The target is the bacterial sulfurtransferase complex subunit TusB.

Target sequence: MKTLYVVSRTPFLRKEFKTNIALADSGDAVVFIQDGVLVATRIPEDMENLIENAKNKGVKFYLLKEDLEARGLKKNWMEVVDYEGFLELLLEYERAVN

Starting antibody Fv, with heavy and light chains each numbered sequentially: VH: QVQLVQSGAEVKKPGSSVKVSCKASGGGGGLYIISWVRQAPGQGLEWMGWILPMIGKTNYAQKFQGRVIITADESSNTAYMELNSLKSEDTAVYYCAKEDLSSDPESPDKSPKMEEIWGQGTMVTVSS VL: DIVLTQTPLSLPVSLGDQASISCRSSQSLLHKNGNTYLHWYLQKPGQSPKLLIYKVSNRYSGVPDRFSGSGSGTDFTLKISRVEAEDLGVYFCSQSRNAIQRTFGAGTKLELK

A model of the two together, with the target as the first chain:
Amino acid sequence: MKTLYVVSRTPFLRKEFKTNIALADSGDAVVFIQDGVLVATRIPEDMENLIENAKNKGVKFYLLKEDLEARGLKKNWMEVVDYEGFLELLLEYERAVN
Amino acid sequence: QVQLVQSGAEVKKPGSSVKVSCKASGGGGGLYIISWVRQAPGQGLEWMGWILPMIGKTNYAQKFQGRVIITADESSNTAYMELNSLKSEDTAVYYCAKEDLSSDPESPDKSPKMEEIWGQGTMVTVSS
Amino acid sequence: DIVLTQTPLSLPVSLGDQASISCRSSQSLLHKNGNTYLHWYLQKPGQSPKLLIYKVSNRYSGVPDRFSGSGSGTDFTLKISRVEAEDLGVYFCSQSRNAIQRTFGAGTKLELK
């Protein structure tokens, strides 16, 4: 089942998204919104291998543009989607988990 | 059990504004949308817009762009629809509807399931 | 905007009849993910609309088996195998293929002859 993992909490204080990223497989995606976009500043040390493994499986990673801009943050290597693109992701994937 | 309860009926004069509330009881938080749909007497359903409260973003039908303002207060689980510059053709029942966008990852079925709940409707009458 | 055209606008029936309602979309409602985002609602007199069928053919919770949906692309049909009194009301098709905008058909009134 193609799953969109929606990560809305800061990666530095919350551990539940580590489980979600570990479960992500080929055809899945992760989108960071709200404080989740802080991942663009630095990937937490305890997530580096999980994210790299997911990338190697073909999992796609997205940052919400509006939340980056609201926090004065620049994107990293992850793809940026605007609000319309985020809604399209919600439609594209068979389910969303947050 | 989640229910949507809307504010009471209103009678308004042309040129004024109306603000209808929609309170969710028994639920809250998460990834969901609140839509607003109206129905003029004897007419069909007309989608007005929606809000995604988690990120505070709205989408409006082109017909209502510039006249409708949809907001949400997550602390009270209440959404609002304000319609400005009222005309007699705005006389209608106004509905809110909640759609959950995320699945429970612990569900045994794990199949996506559409859940949608409607409020009871709010009659707004615009007359001189 | 995606326009939905329902036919007929009024459908007189006798109880026990089979009923069939059509909805045609101005654009394909098929998504690249394989889903088709066409839904059906029933509004009984004096009530709010209720979701009946989602994504063409999936019955919503509590909807009897006598309701079935079919179709693809731009042409869709709702069927009621044996009309009961509780099925009377107005049926609307709706689309959510557009990620931003929703639309409804004009409605089909199912009523007794």

All structures and outcomes here come from computed predictions, not from measurements.

The first candidate combines heavy Leu31Tyr with light Arg97Glu and is predicted to weaken binding greatly. In the starting design, which remains the baseline, heavy Leu31 grazes target Val6, Leu90, Ala96 and Asn98, while light Arg97 grazes target Glu88 and Leu91. The candidate cannot be placed reliably, so its contacts are unknown. Crowding by the tyrosine and repulsion between the new glutamate and target Glu88 are both plausible causes.

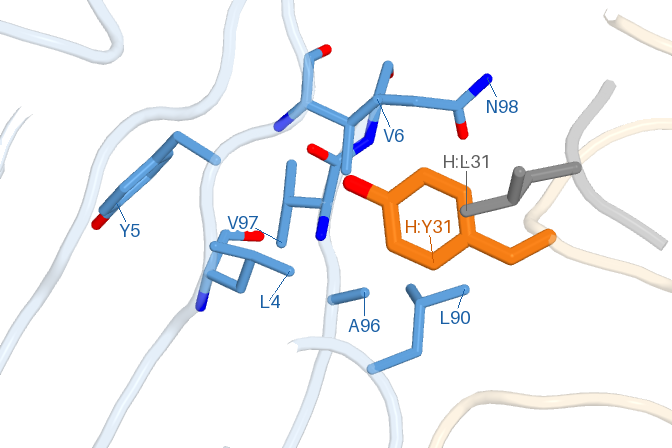
Heavy Leu31Tyr overlaid on the earlier pose near target Val6, Leu90 and Asn98, with the old side chain gray, the new orange and target residues blue. Throughout, dashed lines are the polar contacts of just the one model drawn; the text goes by what most predictions agree on, which may be fewer bonds.

Heavy Leu52Ile, in CDR-H2, has a negative predicted effect. Leucine brushes target Tyr83, Phe86, Leu87 and Leu90, but isoleucine reaches only the last two, and heavy Asn59 stops packing against target Tyr83. Branching nearer the backbone may fit these surroundings less well.

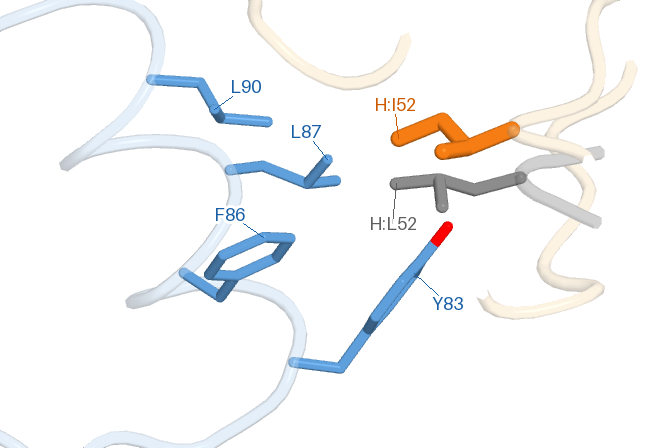
Heavy Leu52Ile beside target Tyr83, Phe86, Leu87 and Leu90.

Heavy Ile55Met with heavy Pro105Arg is predicted to strengthen binding and becomes the baseline. In CDR-H2, methionine keeps the packing on target Tyr83 and Phe86 but gives up Ile33 and Gln34. In CDR-H3, arginine trades proline's contact with target Val97 for Glu16 and Asn98. A positive charge near that glutamate may help, though neither mutation is tested alone.

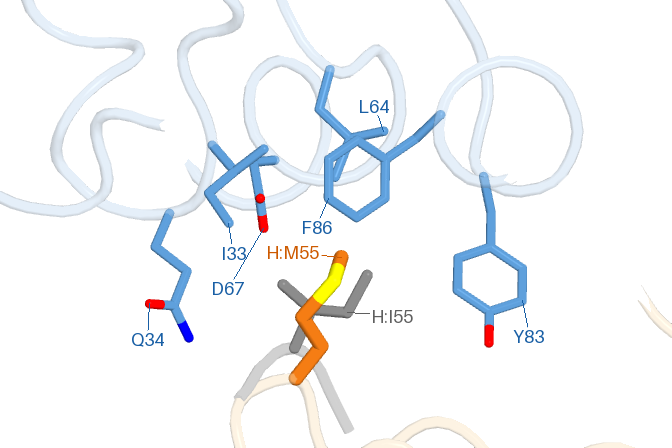
Heavy Ile55Met among target Ile33, Gln34, Tyr83 and Phe86.

For heavy Ser102Pro, the predicted effect is strongly negative. This CDR-H3 serine rests against target Ala96 and hydrogen-bonds to Asn98, whereas proline only skims target Arg95 and Ala96. Neighbouring heavy Ser103 also loses its backbone hydrogen bond to target Ala96. Proline cannot donate a hydrogen bond and restricts the backbone, which probably disrupts pairing with the target strand.

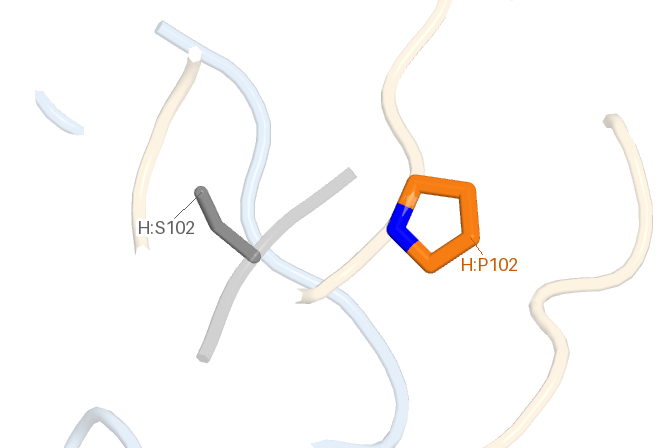
Heavy Ser102Pro, with the earlier binder overlaid on the new pose and no target residue within drawing range.

Heavy Ser102Trp is predicted to weaken binding. Tryptophan still packs against target Ala96, but the hydrogen bond to Asn98 is gone. Together, the two substitutions suggest that this position suits a small polar side chain.

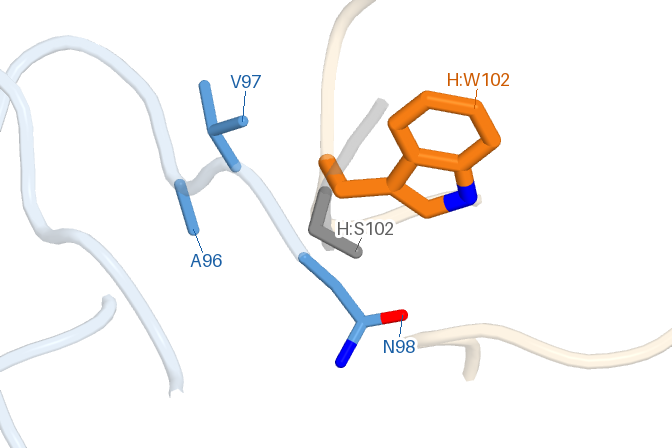
Heavy Ser102Trp next to target Ala96, Val97 and Asn98.

Pairing heavy Arg105Thr with light Ser96Gly sharply weakens predicted binding. Threonine loses arginine's contacts with target Glu16 and Asn98 and only grazes Val97, while glycine in CDR-L3 gives up a faint contact with target Leu91. Hydrogen bonds from heavy Asn59 to target Tyr83 and from light His31 to target Glu88 also disappear. Losing arginine's reach and charge is a plausible cause, but this candidate does not isolate it.

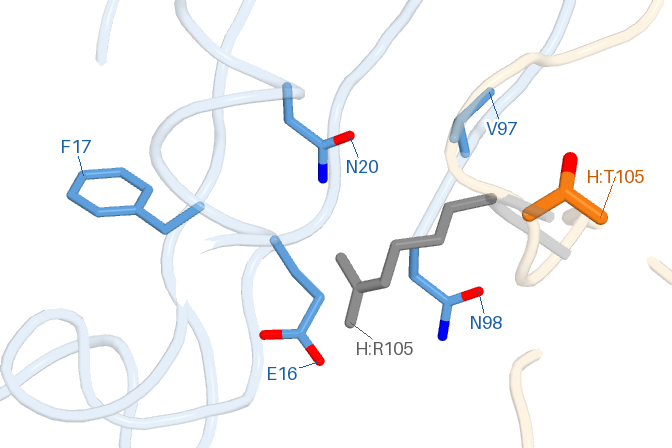
Heavy Arg105Thr near target Glu16, Val97 and Asn98.

The predicted effect of heavy Met54Tyr with heavy Asp104Ser is negative. Tyrosine keeps the backbone hydrogen bond to target Gln34, adds a hydrogen bond to Ser8, and packs against Ser8, Ile33 and Asn98. Heavy position 104 shifts a marginal contact from target Asn98 to Arg95. The contacts look richer and do not explain the result.

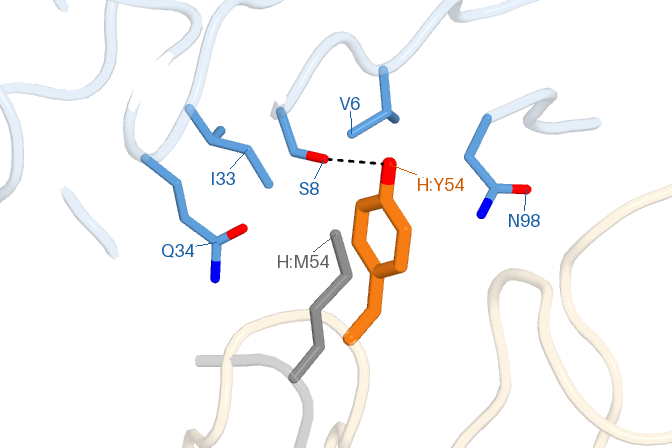
Heavy Met54Tyr with target Ser8, Ile33, Gln34 and Asn98.

Heavy Trp50Phe and heavy Asn59Tyr together have a positive predicted effect, and both enter the baseline. Phenylalanine preserves tryptophan's packing on target Leu87, and tyrosine joins it there, giving up asparagine's hydrogen bond to target Tyr83. Heavy Met55 also gains contact with target Ile33. Two CDR-H2 aromatic rings may bury the leucine on the target helix more effectively, although their separate contributions are unknown.

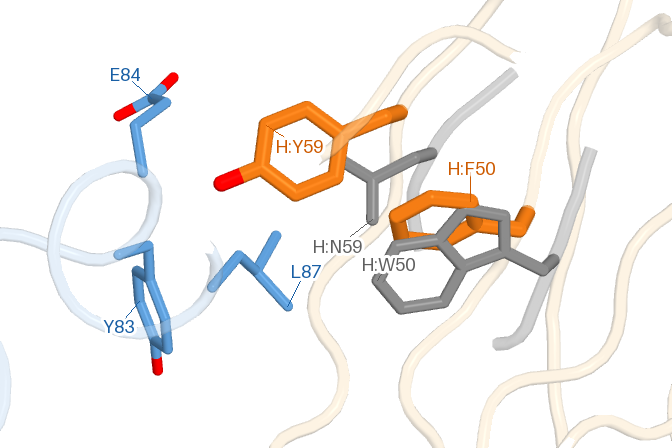
Heavy Trp50Phe and Asn59Tyr beside target Tyr83, Glu84 and Leu87.

Light Tyr37Phe with light Ile100Leu leaves predicted binding about the same, so the baseline stands. Phenylalanine in CDR-L1 still packs against target Leu91 but lacks the hydroxyl that bonds to its backbone. Leucine in CDR-L3 contacts target Glu84, as isoleucine does. The hydrogen bond appears dispensable, at least in this pairing.

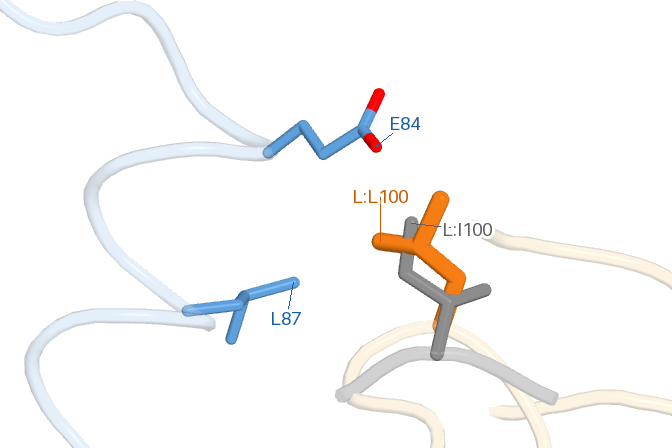
Light Ile100Leu near target Glu84 and Leu87.

Heavy Met55Tyr is predicted to strengthen binding and is carried forward. Methionine lies against target Ile33, Tyr83 and Phe86; tyrosine contacts target Gln34, Leu64, Asp67 and Tyr83 and hydrogen-bonds to Asp67. A ring with a polar tip seems well matched to this partly hydrophobic, partly acidic patch. Elsewhere, heavy Ser103 gains a backbone hydrogen bond to target Asn98, while heavy Met54 and light Asn33 lose hydrogen bonds to target Gln34 and Leu91, respectively.

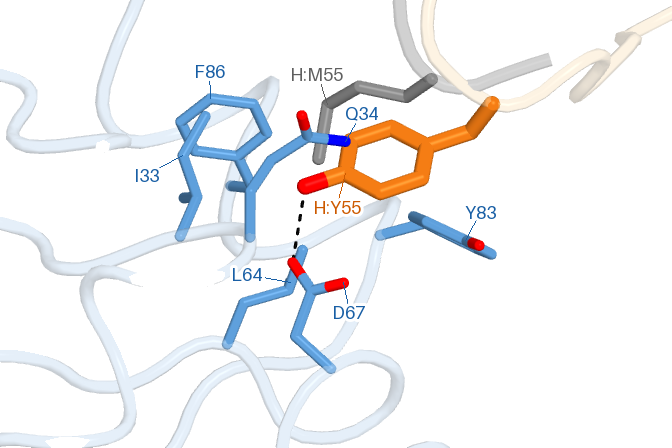
Heavy Met55Tyr among target Gln34, Leu64, Asp67 and Tyr83.

With light Ala99Leu, predicted binding weakens. The CDR-L3 alanine sits against target Leu87 and Glu88, whereas leucine contacts Leu87 and Leu91. Light His31 loses its hydrogen bond to target Glu88 and its packing on Glu92, and light Tyr37 no longer packs against target Leu91. The larger side chain probably displaces its neighbours from the helix.

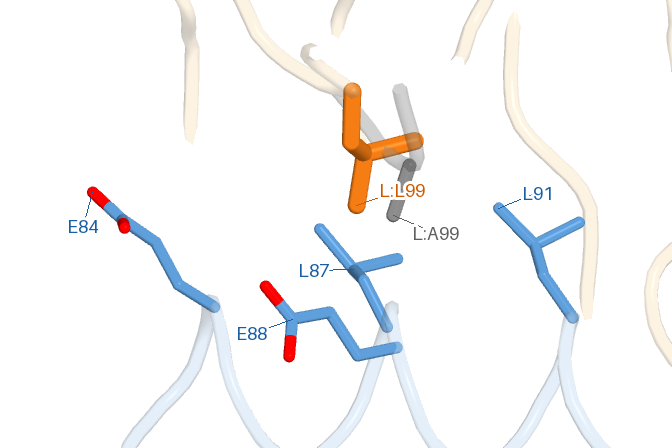
Light Ala99Leu facing target Leu87, Glu88 and Leu91.

Heavy Tyr55Ile with heavy Pro108Ser has a negative predicted effect. Isoleucine packs against target Tyr83 and Phe86 but loses Gln34, Leu64 and the hydrogen bond to Asp67. Serine gives up only a faint contact with target Arg95, though heavy Leu31 and Leu101 also lose packing on the target helix. Removing tyrosine is the likelier cause, but a more flexible CDR-H3 could contribute.

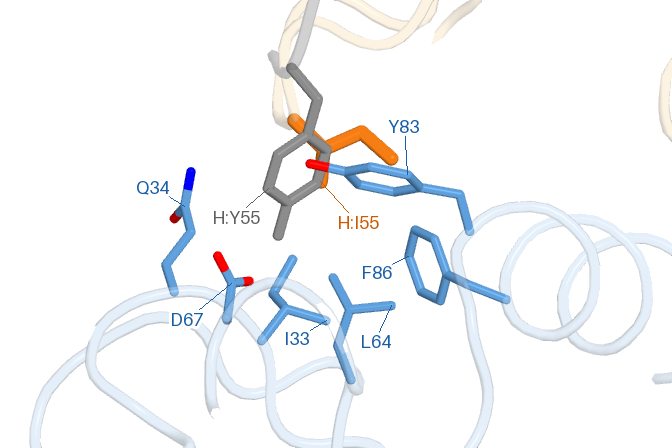
Heavy Tyr55Ile with target Leu64, Asp67, Tyr83 and Phe86.

Combining heavy Asp109Arg and heavy Ser111Asn makes little predicted difference, and neither is kept. Arginine loses aspartate's glancing contact with target Arg95, while asparagine begins to brush target Glu94 and Arg95. Heavy Lys113 gains packing on target Glu94. Both mutated CDR-H3 positions seem too peripheral to matter much.

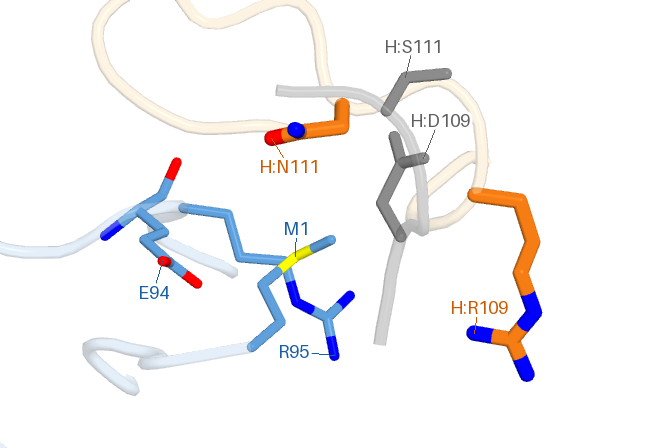
Heavy Asp109Arg and Ser111Asn near target Met1, Glu94 and Arg95.

The predicted effect of heavy Asp104Asn with light Ser96Gly is neutral, leaving the baseline in place. Heavy position 104 still grazes target Asn98, now along with Val97, and light position 96 still grazes target Leu91. Tolerance of glycine here points to heavy Arg105Thr as the likelier source of the earlier large loss, although the baseline has since changed.

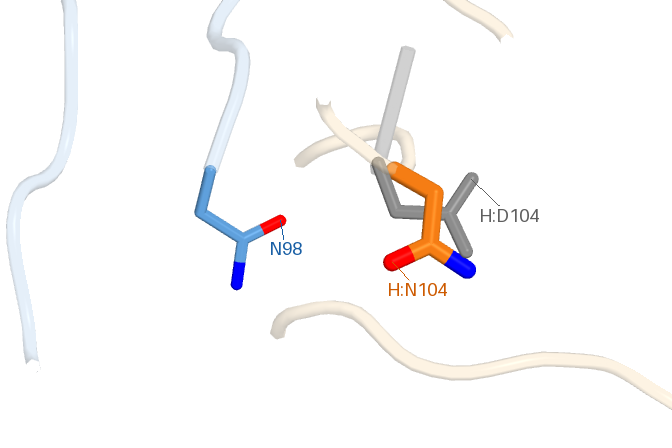
Heavy Asp104Asn beside target Asn98.

Heavy Asp109Val with light Ser96Leu is predicted to bind about as well as the baseline and is not adopted. Valine skims target Arg95 just as aspartate does, and leucine loses serine's slight contact with target Leu91. Light Ala99 gains a backbone hydrogen bond to target Glu88, without evident net benefit.

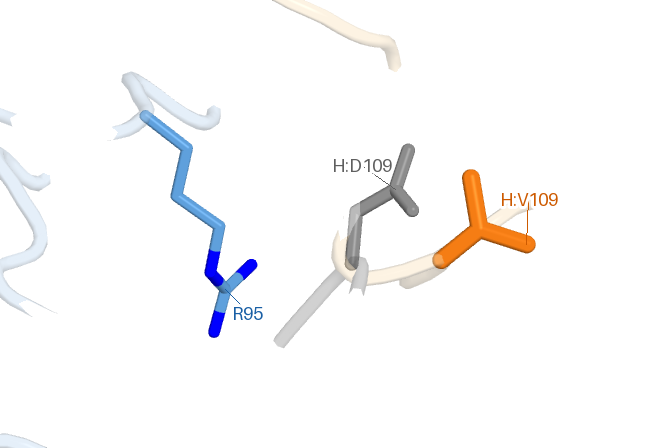
Heavy Asp109Val beside target Arg95.

Predicted binding is essentially unchanged by heavy Leu52Ile with heavy Glu106Gln, and the baseline stays. Isoleucine packs against target Leu87, which leucine only brushes, while heavy Leu31 loses packing on target Val6. Neither residue at heavy position 106 engages the target steadily. The earlier cost of heavy Leu52Ile may therefore depend on context, as several CDR-H2 neighbours now differ.

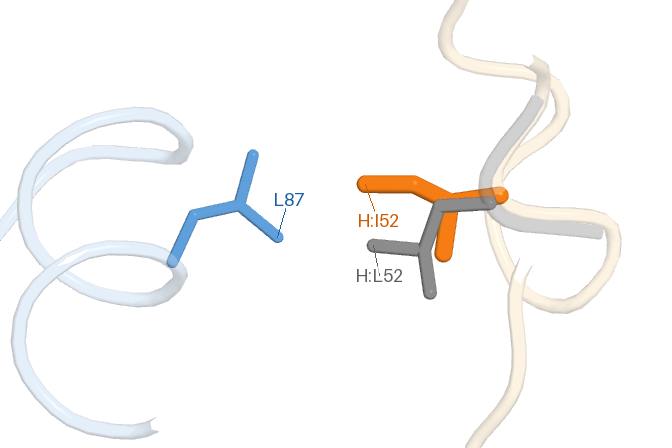
Heavy Leu52Ile next to target Leu87.

Heavy Ser103Gly with heavy Pro108Glu has no clear predicted effect and is not retained. Glycine keeps the backbone pairing with target Ala96, but heavy positions 102 and 103 both lose their hydrogen bonds to target Asn98. Glutamate drops proline's faint contact with target Arg95. The pairing with target Ala96 may thus matter more than the bonds to Asn98, and bulk may account for part of the cost of heavy Ser102Trp.

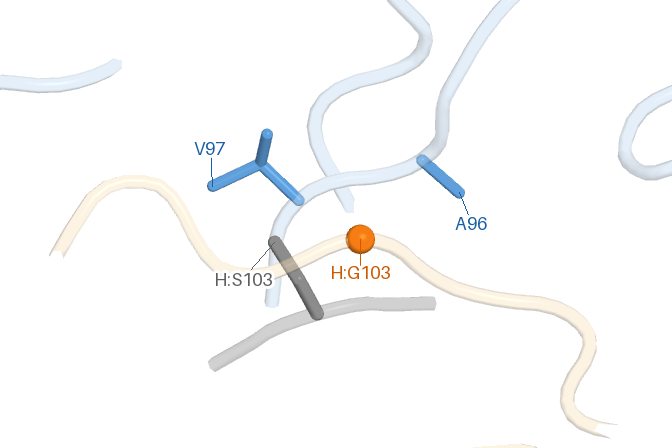
Heavy Ser103Gly alongside target Ala96 and Val97.

The best design is the baseline established by heavy Met55Tyr. It differs from the start by heavy Trp50Phe, Ile55Tyr, Asn59Tyr and Pro105Arg, has a confidently modelled interface, and is predicted to bind far more strongly.

Final sequence: VH: QVQLVQSGAEVKKPGSSVKVSCKASGGGGGLYIISWVRQAPGQGLEWMGFILPMYGKTYYAQKFQGRVIITADESSNTAYMELNSLKSEDTAVYYCAKEDLSSDRESPDKSPKMEEIWGQGTMVTVSS VL: DIVLTQTPLSLPVSLGDQASISCRSSQSLLHKNGNTYLHWYLQKPGQSPKLLIYKVSNRYSGVPDRFSGSGSGTDFTLKISRVEAEDLGVYFCSQSRNAIQRTFGAGTKLELK

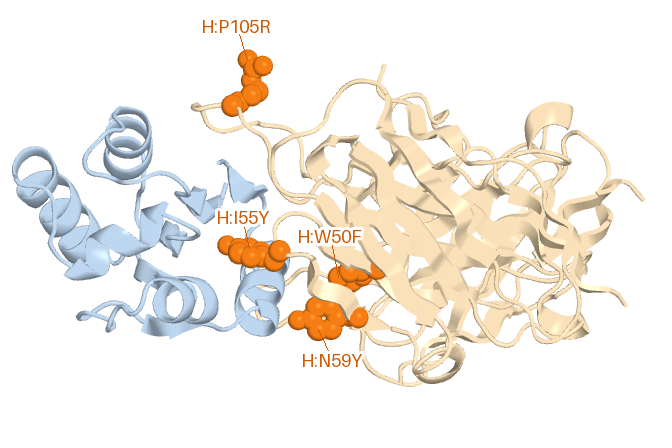
The whole final complex, with the target pale blue, the binder pale orange and side chains that differ from the start as orange spheres.

Against TusB, the predictions favor an aromatic CDR-H2. The clearest evidence is for tyrosine at heavy 55, which packs against target Leu64 and Tyr83 and hydrogen-bonds to Asp67. Heavy Phe50 and Tyr59 are favored as a pair over target Leu87. In CDR-H3, the predictions favor a small serine at heavy 102, backbone pairing between heavy 103 and target Ala96, and probably a long, positive side chain at heavy 105 near target Glu16. On the light chain, a small residue at 99 appears to leave room for light His31 and Tyr37 to engage target Glu88, Leu91 and Glu92.

The predictions argue against proline or tryptophan at heavy 102 and leucine at light 99. Tyrosine at heavy 31 or 54 and glutamate at light 97 are also suspect, though each appears only in a paired change. The substitutions tried at peripheral heavy positions 104, 106, 108, 109 and 111, and at light 96, show no predicted gain.